The starting design is a nanobody modelled against a PemK-like, MazF-like toxin from a type II toxin-antitoxin system, with all three of its CDR loops touching the target.

Target sequence: MAQRIVRRGSIVLVRYPFTDLSNTKVRPAVVLTPDHLIRRLDDVLCLFVSSSIPAELLPTDFILEPGNSSFPGAGLKYRSVFRTHKLALLDKSLVLRVLGELDRDLMNEIEERLQIVLGL

Starting nanobody: QLQLQESGPGLVKPSETLSLTCTVSGGSVTDLDYSWGWIRQPPGKGLEWIGHIYYGEGTDYNPSLENRVTISVDTSKNQFSLKLSSVTAADTAVYYCARGDLLRDSEDGFDYRGQGTLVTVSS

Numbering is sequential along each chain and follows no antibody scheme. Aspartates in CDR1 and CDR2 pair with the target's Lys77, Arg97 and Arg15, while CDR3 reaches from the target's Leu13 and Val26 to its loops around Tyr78 and Ser50. All structures and outcomes here are computed predictions, so real binding may differ. Each candidate is made from the baseline, the best design so far, and compared with it.

The first candidate combines T59D, R104Y and D105H. Thr59 has a backbone hydrogen bond to target Arg15, Arg104 rests on target Tyr78, and Asp105 hydrogen-bonds to target Ser50 and Ser51. The modelled interaction gets weaker, and the edits are dropped. The nanobody cannot be placed reliably, so lost serine bonds are only a possible cause.

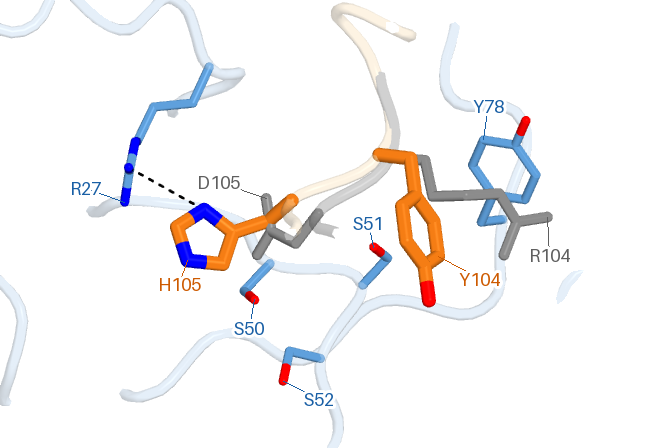
D105H and R104Y near target Arg27, Ser50 and Tyr78, with old side chains gray, new ones orange and target residues blue. These views use one predicted model apiece and draw its polar contacts as dashes; the description keeps to bonds found in a majority of the models.

Next come L103F and S106T. Leu103 lies against the target's Lys77, Tyr78 and Leu99, while Ser106 has no steady partner. The pair is predicted to improve binding and enters the baseline. Phe103 also reaches target Leu76, Thr106 makes a backbone hydrogen bond to target Lys25, and the binder's Trp49 meets target Thr24. The ring may fill its site better, though either edit could be responsible.

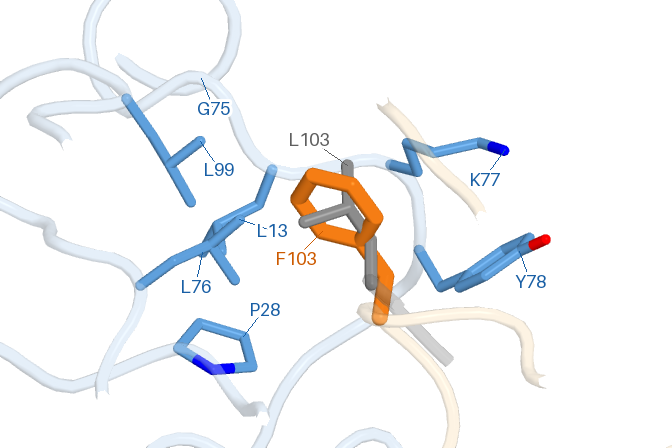
L103F among target Leu76, Lys77, Tyr78 and Leu99.

L32I alters a residue with a backbone hydrogen bond to target Arg97. Predicted binding is essentially unchanged, so the baseline keeps leucine. Ile32 preserves the bond and adds packing against that arginine, apparently to little benefit.

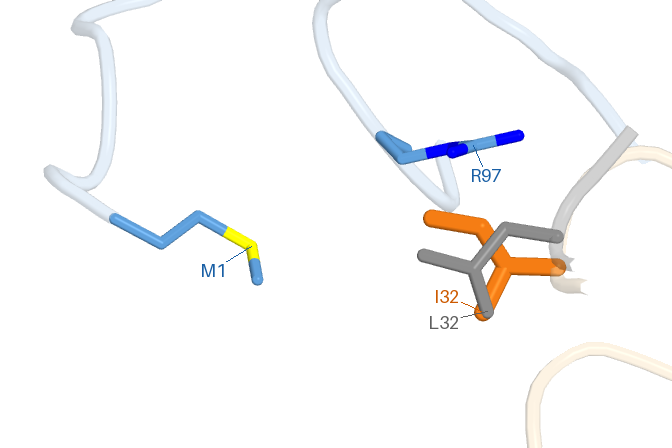
L32I beside target Met1 and Arg97.

L32N, R104S and D105P are tried together. Leu32 bonds to target Arg97, Arg104 grazes target Ser51 and Tyr78, and Asp105 engages target Arg27, Ser50 and Ser51. This candidate is expected to reduce affinity sharply and is set aside. Asn32 keeps the backbone bond and Ser104 gains a hydrogen bond to target Ser51, but Pro105 loses the aspartate's salt bridge and hydrogen bonds, and binder Thr106 releases target Lys25. Proline, lacking both charge and a backbone NH, is the likeliest cause.

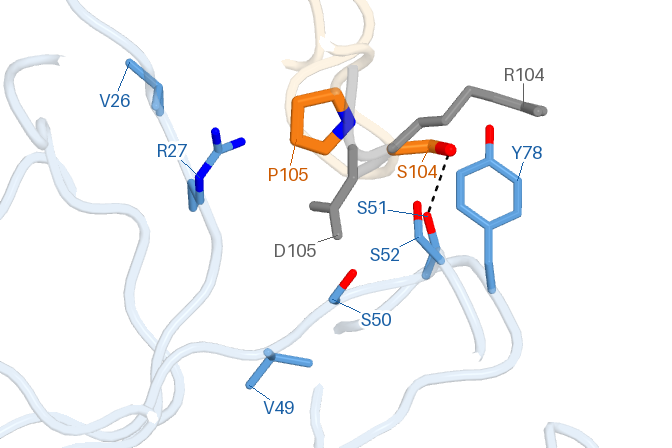
D105P and R104S near target Arg27, Ser50, Ser51 and Tyr78.

L102D replaces a leucine that touches the target's Leu13 and Val26. The modelled interaction gets much weaker, and leucine stays. No dependable pose emerges, plausibly because burying a charge against nonpolar side chains is costly.

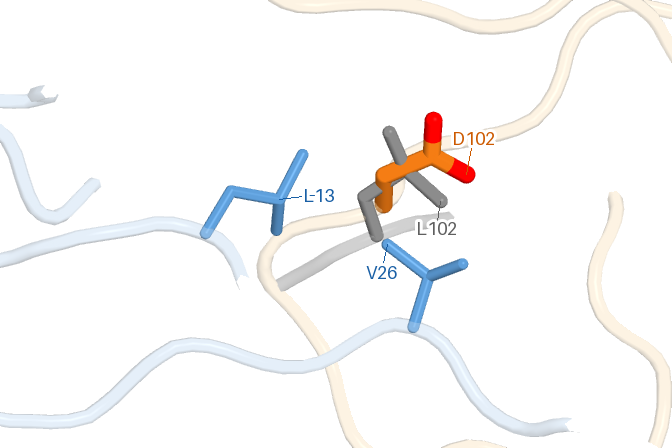
L102D beside target Leu13 and Val26.

L102F puts an aromatic ring in place of that same leucine. It is expected to enhance affinity and is carried forward. Phe102 still touches target Leu13 and Val26, so its broader surface probably covers them more fully.

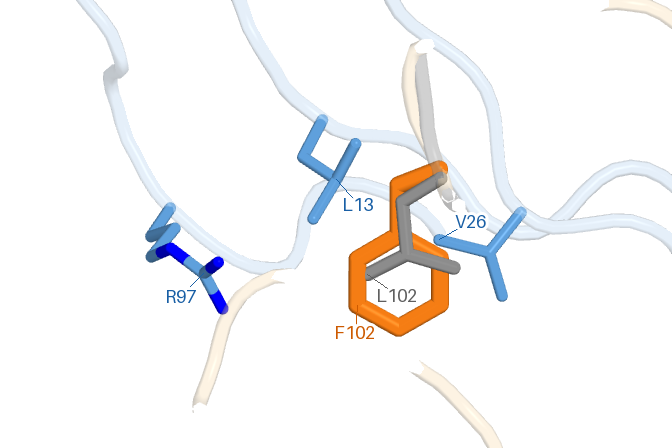
L102F with target Leu13, Val26 and Arg97.

Another candidate joins L32D, Y54L and D101I. Leu32 bonds to target Arg97, Tyr54 hydrogen-bonds to target Arg15 and touches target Leu96, and Asp101 hydrogen-bonds to target Tyr78. Together they are predicted to impair binding severely, and none is kept. Without a trustworthy pose, the loss cannot be traced to one edit.

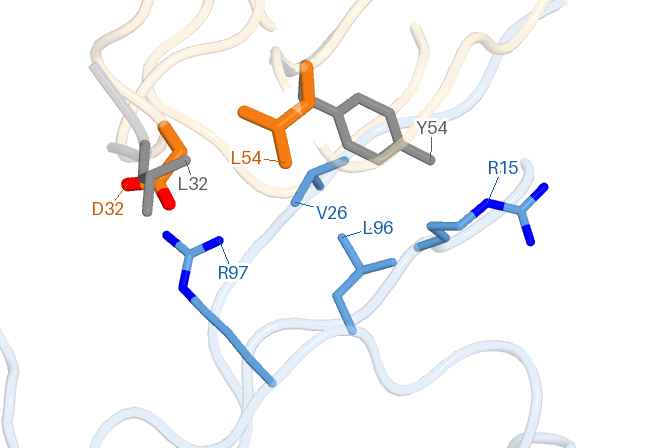
Y54L and L32D, overlaid on the earlier design's pose, near target Arg15, Val26, Leu96 and Arg97.

D33R reverses the charge of an aspartate that forms salt bridges with target Lys77 and Arg97. A large reduction in affinity is expected, so Asp33 remains. The complex cannot be modelled with confidence, but repulsion from those basic residues is a reasonable explanation.

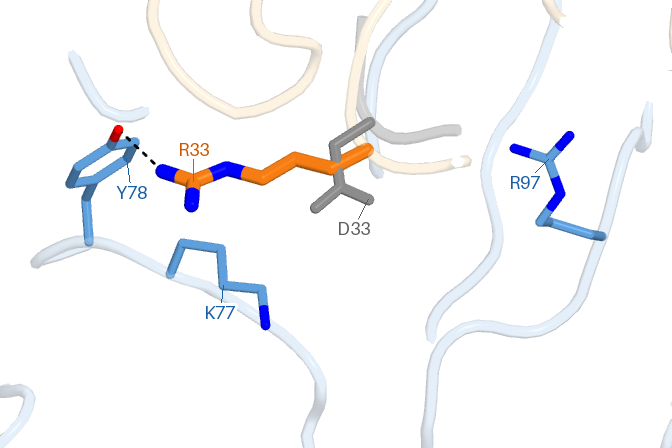
D33R near target Lys77, Tyr78 and Arg97.

F103L restores leucine where the ring contacts target Leu76, Lys77, Tyr78 and Leu99. The reversal is predicted to diminish binding and is not adopted. Leucine keeps those neighbours and adds target Pro28, but binder Asp33 loses its bridge to target Lys77 and binder Trp49 leaves target Thr24. This isolates a benefit of Phe103, which may help seat the wider interface.

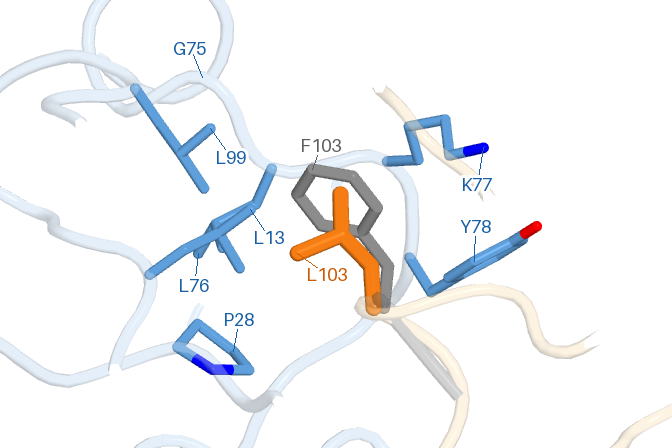
F103L among target Pro28, Leu76, Lys77, Tyr78 and Leu99.

L32I and Y54L reappear, now with E57V. Leu32 bonds to target Arg97, Tyr54 contacts target Arg15 and Leu96, and Glu57 forms a salt bridge with target Arg97. The combination is predicted to boost binding and becomes the baseline. Ile32 adds packing against target Arg97, Leu54 settles on target Val26, and Val57 skims target Arg15 and Leu96. Nonpolar contact may outweigh the lost polar bonds, though no single edit can take the credit.

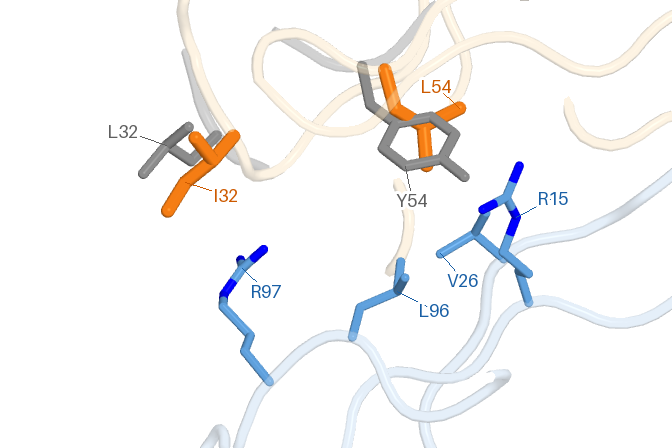
Y54L and L32I near target Arg15, Val26, Leu96 and Arg97.

D60E, R104Y and E107R follow. Asp60 pairs with target Arg15, Arg104 leans on target Tyr78, and Glu107 has a backbone hydrogen bond to target Lys25. The modelled interaction gets far weaker, and the baseline stands. Glu60 and Tyr104 retain their predecessors' contacts, but Arg107 loses the bond, while binder Leu54 and Phe103 part from target Val26 and Ser51 respectively. A positive charge near the target's Lys25 may be unsettling the fit.

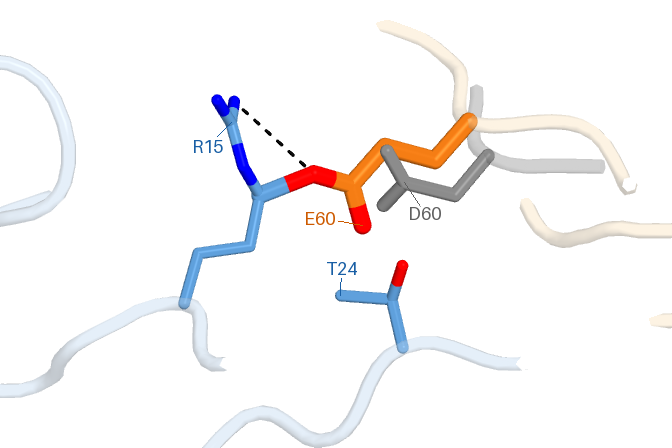
D60E beside target Arg15 and Thr24.

H52N changes a histidine in only light contact with target Thr24 and Val26. It is expected to reduce affinity, so histidine is retained. Asn52 brushes target Asn23 and Thr24, while the binder's Trp49, Leu54 and Pro63 all lose packing contacts. The histidine may therefore support its neighbours.

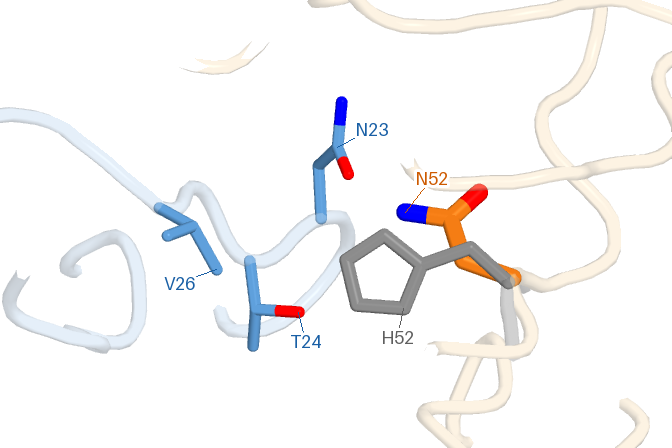
H52N near target Asn23, Thr24 and Val26.

I32W, D33W and D105H span CDR1 and CDR3. Ile32 holds target Arg97, Asp33 bridges target Lys77 and Arg97, and Asp105 now bridges target Lys25 and Arg27 while bonding to the serine loop. The set is predicted to diminish binding greatly and is discarded. Trp32 lies against target Arg97 and Leu99, but Trp33 and His105 make only glancing contact. Losing both acidic anchors probably explains much of the drop.

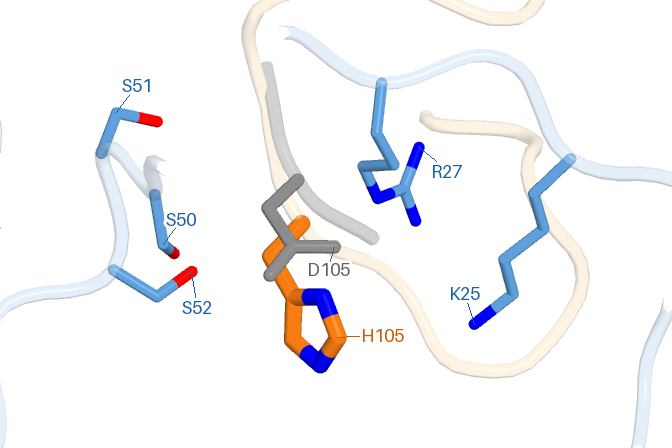
D105H with target Lys25, Arg27 and Ser50 to Ser52.

L54Y and F103R replace the leucine on target Val26 and the ring between target Leu76, Lys77, Tyr78 and Leu99. The modelled interaction weakens greatly, and neither edit is kept. Tyr54 regains its hydrogen bond to target Arg15. Arg103 bonds to the backbone of target Gly75 but sits near target Arg97, and binder Asp33 loses its bridge to target Lys77. Repulsion between the arginines is a likely contributor.

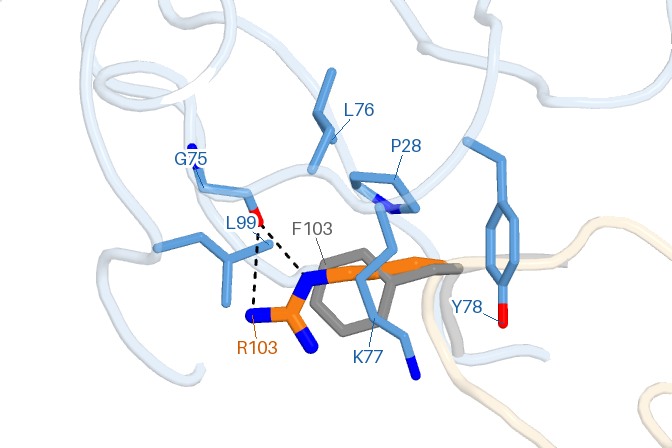
F103R among target Gly75, Leu76, Lys77, Tyr78 and Leu99.

I32E, D60Y and T106W alter residues that engage the target's Arg97, Arg15 and Lys25 respectively. They are expected to reduce affinity steeply, leaving the baseline as it is. The pose is too uncertain to explain why, although tyrosine cannot reproduce the salt bridge made by binder Asp60.

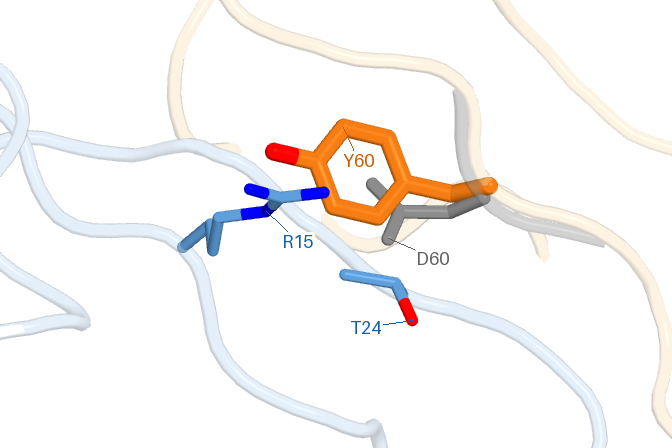
D60Y, overlaid on the earlier design's pose, beside target Arg15 and Thr24.

D33Y comes paired with D108E. Asp33 bridges target Lys77 and Arg97, whereas Asp108 only grazes target Asn23 and Lys25. This candidate is predicted to impair binding heavily and is dropped. Tyr33 bonds to the backbone of target Gly75 and touches target Lys77 and Leu99, Glu108 stays peripheral, and binder Asp105 lets go of target Ser50 and Ser51. The new contacts seem unable to replace the lost bridges and bonds.

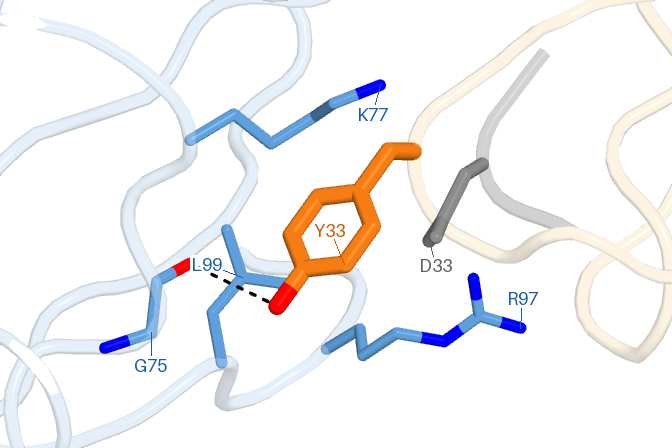
D33Y near target Gly75, Lys77, Arg97 and Leu99.

D33L swaps the same bridging aspartate for a nonpolar residue of similar shape. The modelled interaction gets weaker, so aspartate stays. Leu33 scarcely reaches target Leu99, and binder Asp105 loosens from the serine loop. The binder's Tyr34 and Asp101 take up target Lys77, apparently without making up for the missing charge.

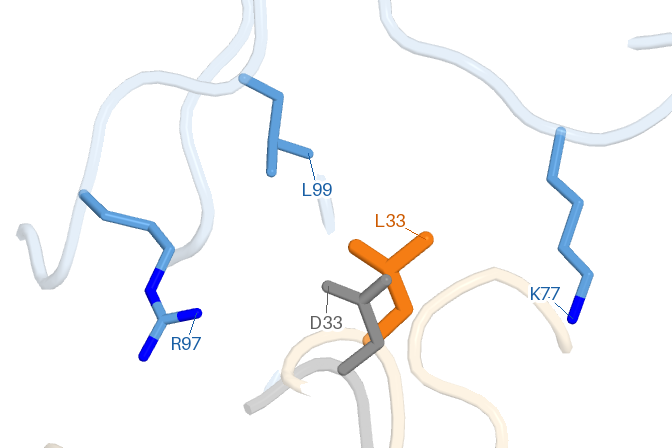
D33L beside target Lys77, Arg97 and Leu99.

T59E, F103W and T106Q are made together. Thr59 skims target Arg15, Phe103 occupies the site around target Tyr78, and Thr106 has its backbone bond to target Lys25. The edits are predicted to diminish binding and are not adopted. Glu59 and Gln106 keep similar contacts, and Trp103 additionally reaches target Ile11 and Pro28. However, binder Asp33 loses its bridge to target Arg97 and binder Asp105 loses some serine contacts, suggesting that the bulkier ring may displace these anchors.

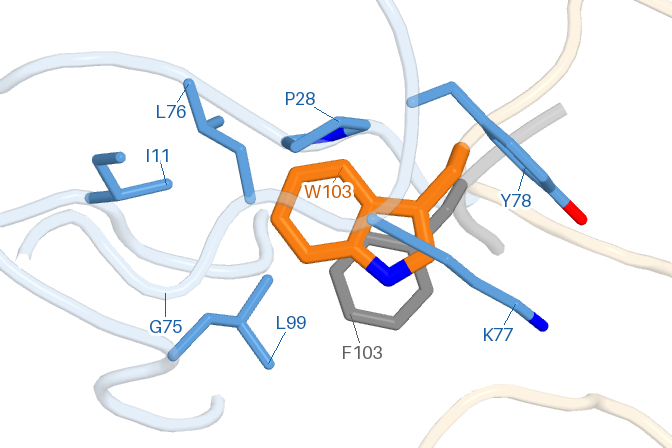
F103W among target Ile11, Pro28, Leu76, Tyr78 and Leu99.

The best design overall carries L32I, Y54L, E57V, L102F, L103F and S106T. Its interface is confidently predicted, and its modelled interaction is far stronger than that of the starting design.

Final nanobody: QLQLQESGPGLVKPSETLSLTCTVSGGSVTDIDYSWGWIRQPPGKGLEWIGHILYGVGTDYNPSLENRVTISVDTSKNQFSLKLSSVTAADTAVYYCARGDFFRDTEDGFDYRGQGTLVTVSS

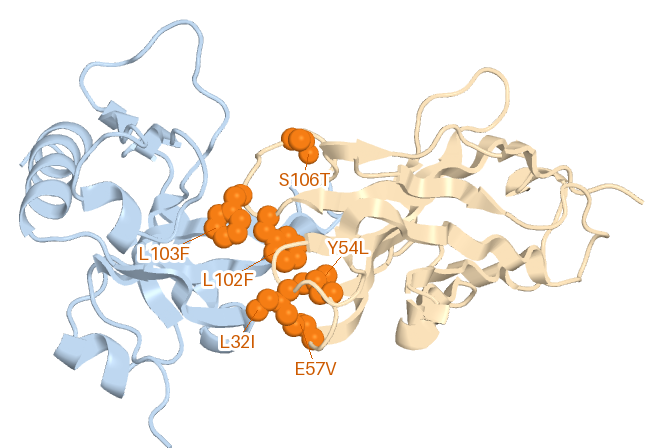
The whole final complex, with the target pale blue, the binder pale orange and side chains that differ from the start as orange spheres.

Against this target, the predictions favor a hydrophobic centre flanked by acidic anchors. Phenylalanine is the best residue tried at binder position 102, against target Leu13 and Val26, and at 103, against target Leu76, Lys77, Tyr78 and Leu99. Aspartate is favored at binder position 33, facing target Lys77 and Arg97. Binder Asp60, facing target Arg15, and Asp105, facing target Lys25, Arg27 and the serine loop, also look worth keeping, though neither is tested alone. Around these, the models prefer the binder's His52 and, as a group, Ile32, Leu54 and Val57.

The predictions argue against charge in the hydrophobic centre, positive residues near the target's lysines and arginines, and bulky replacements that gain local contacts while loosening the acidic anchors.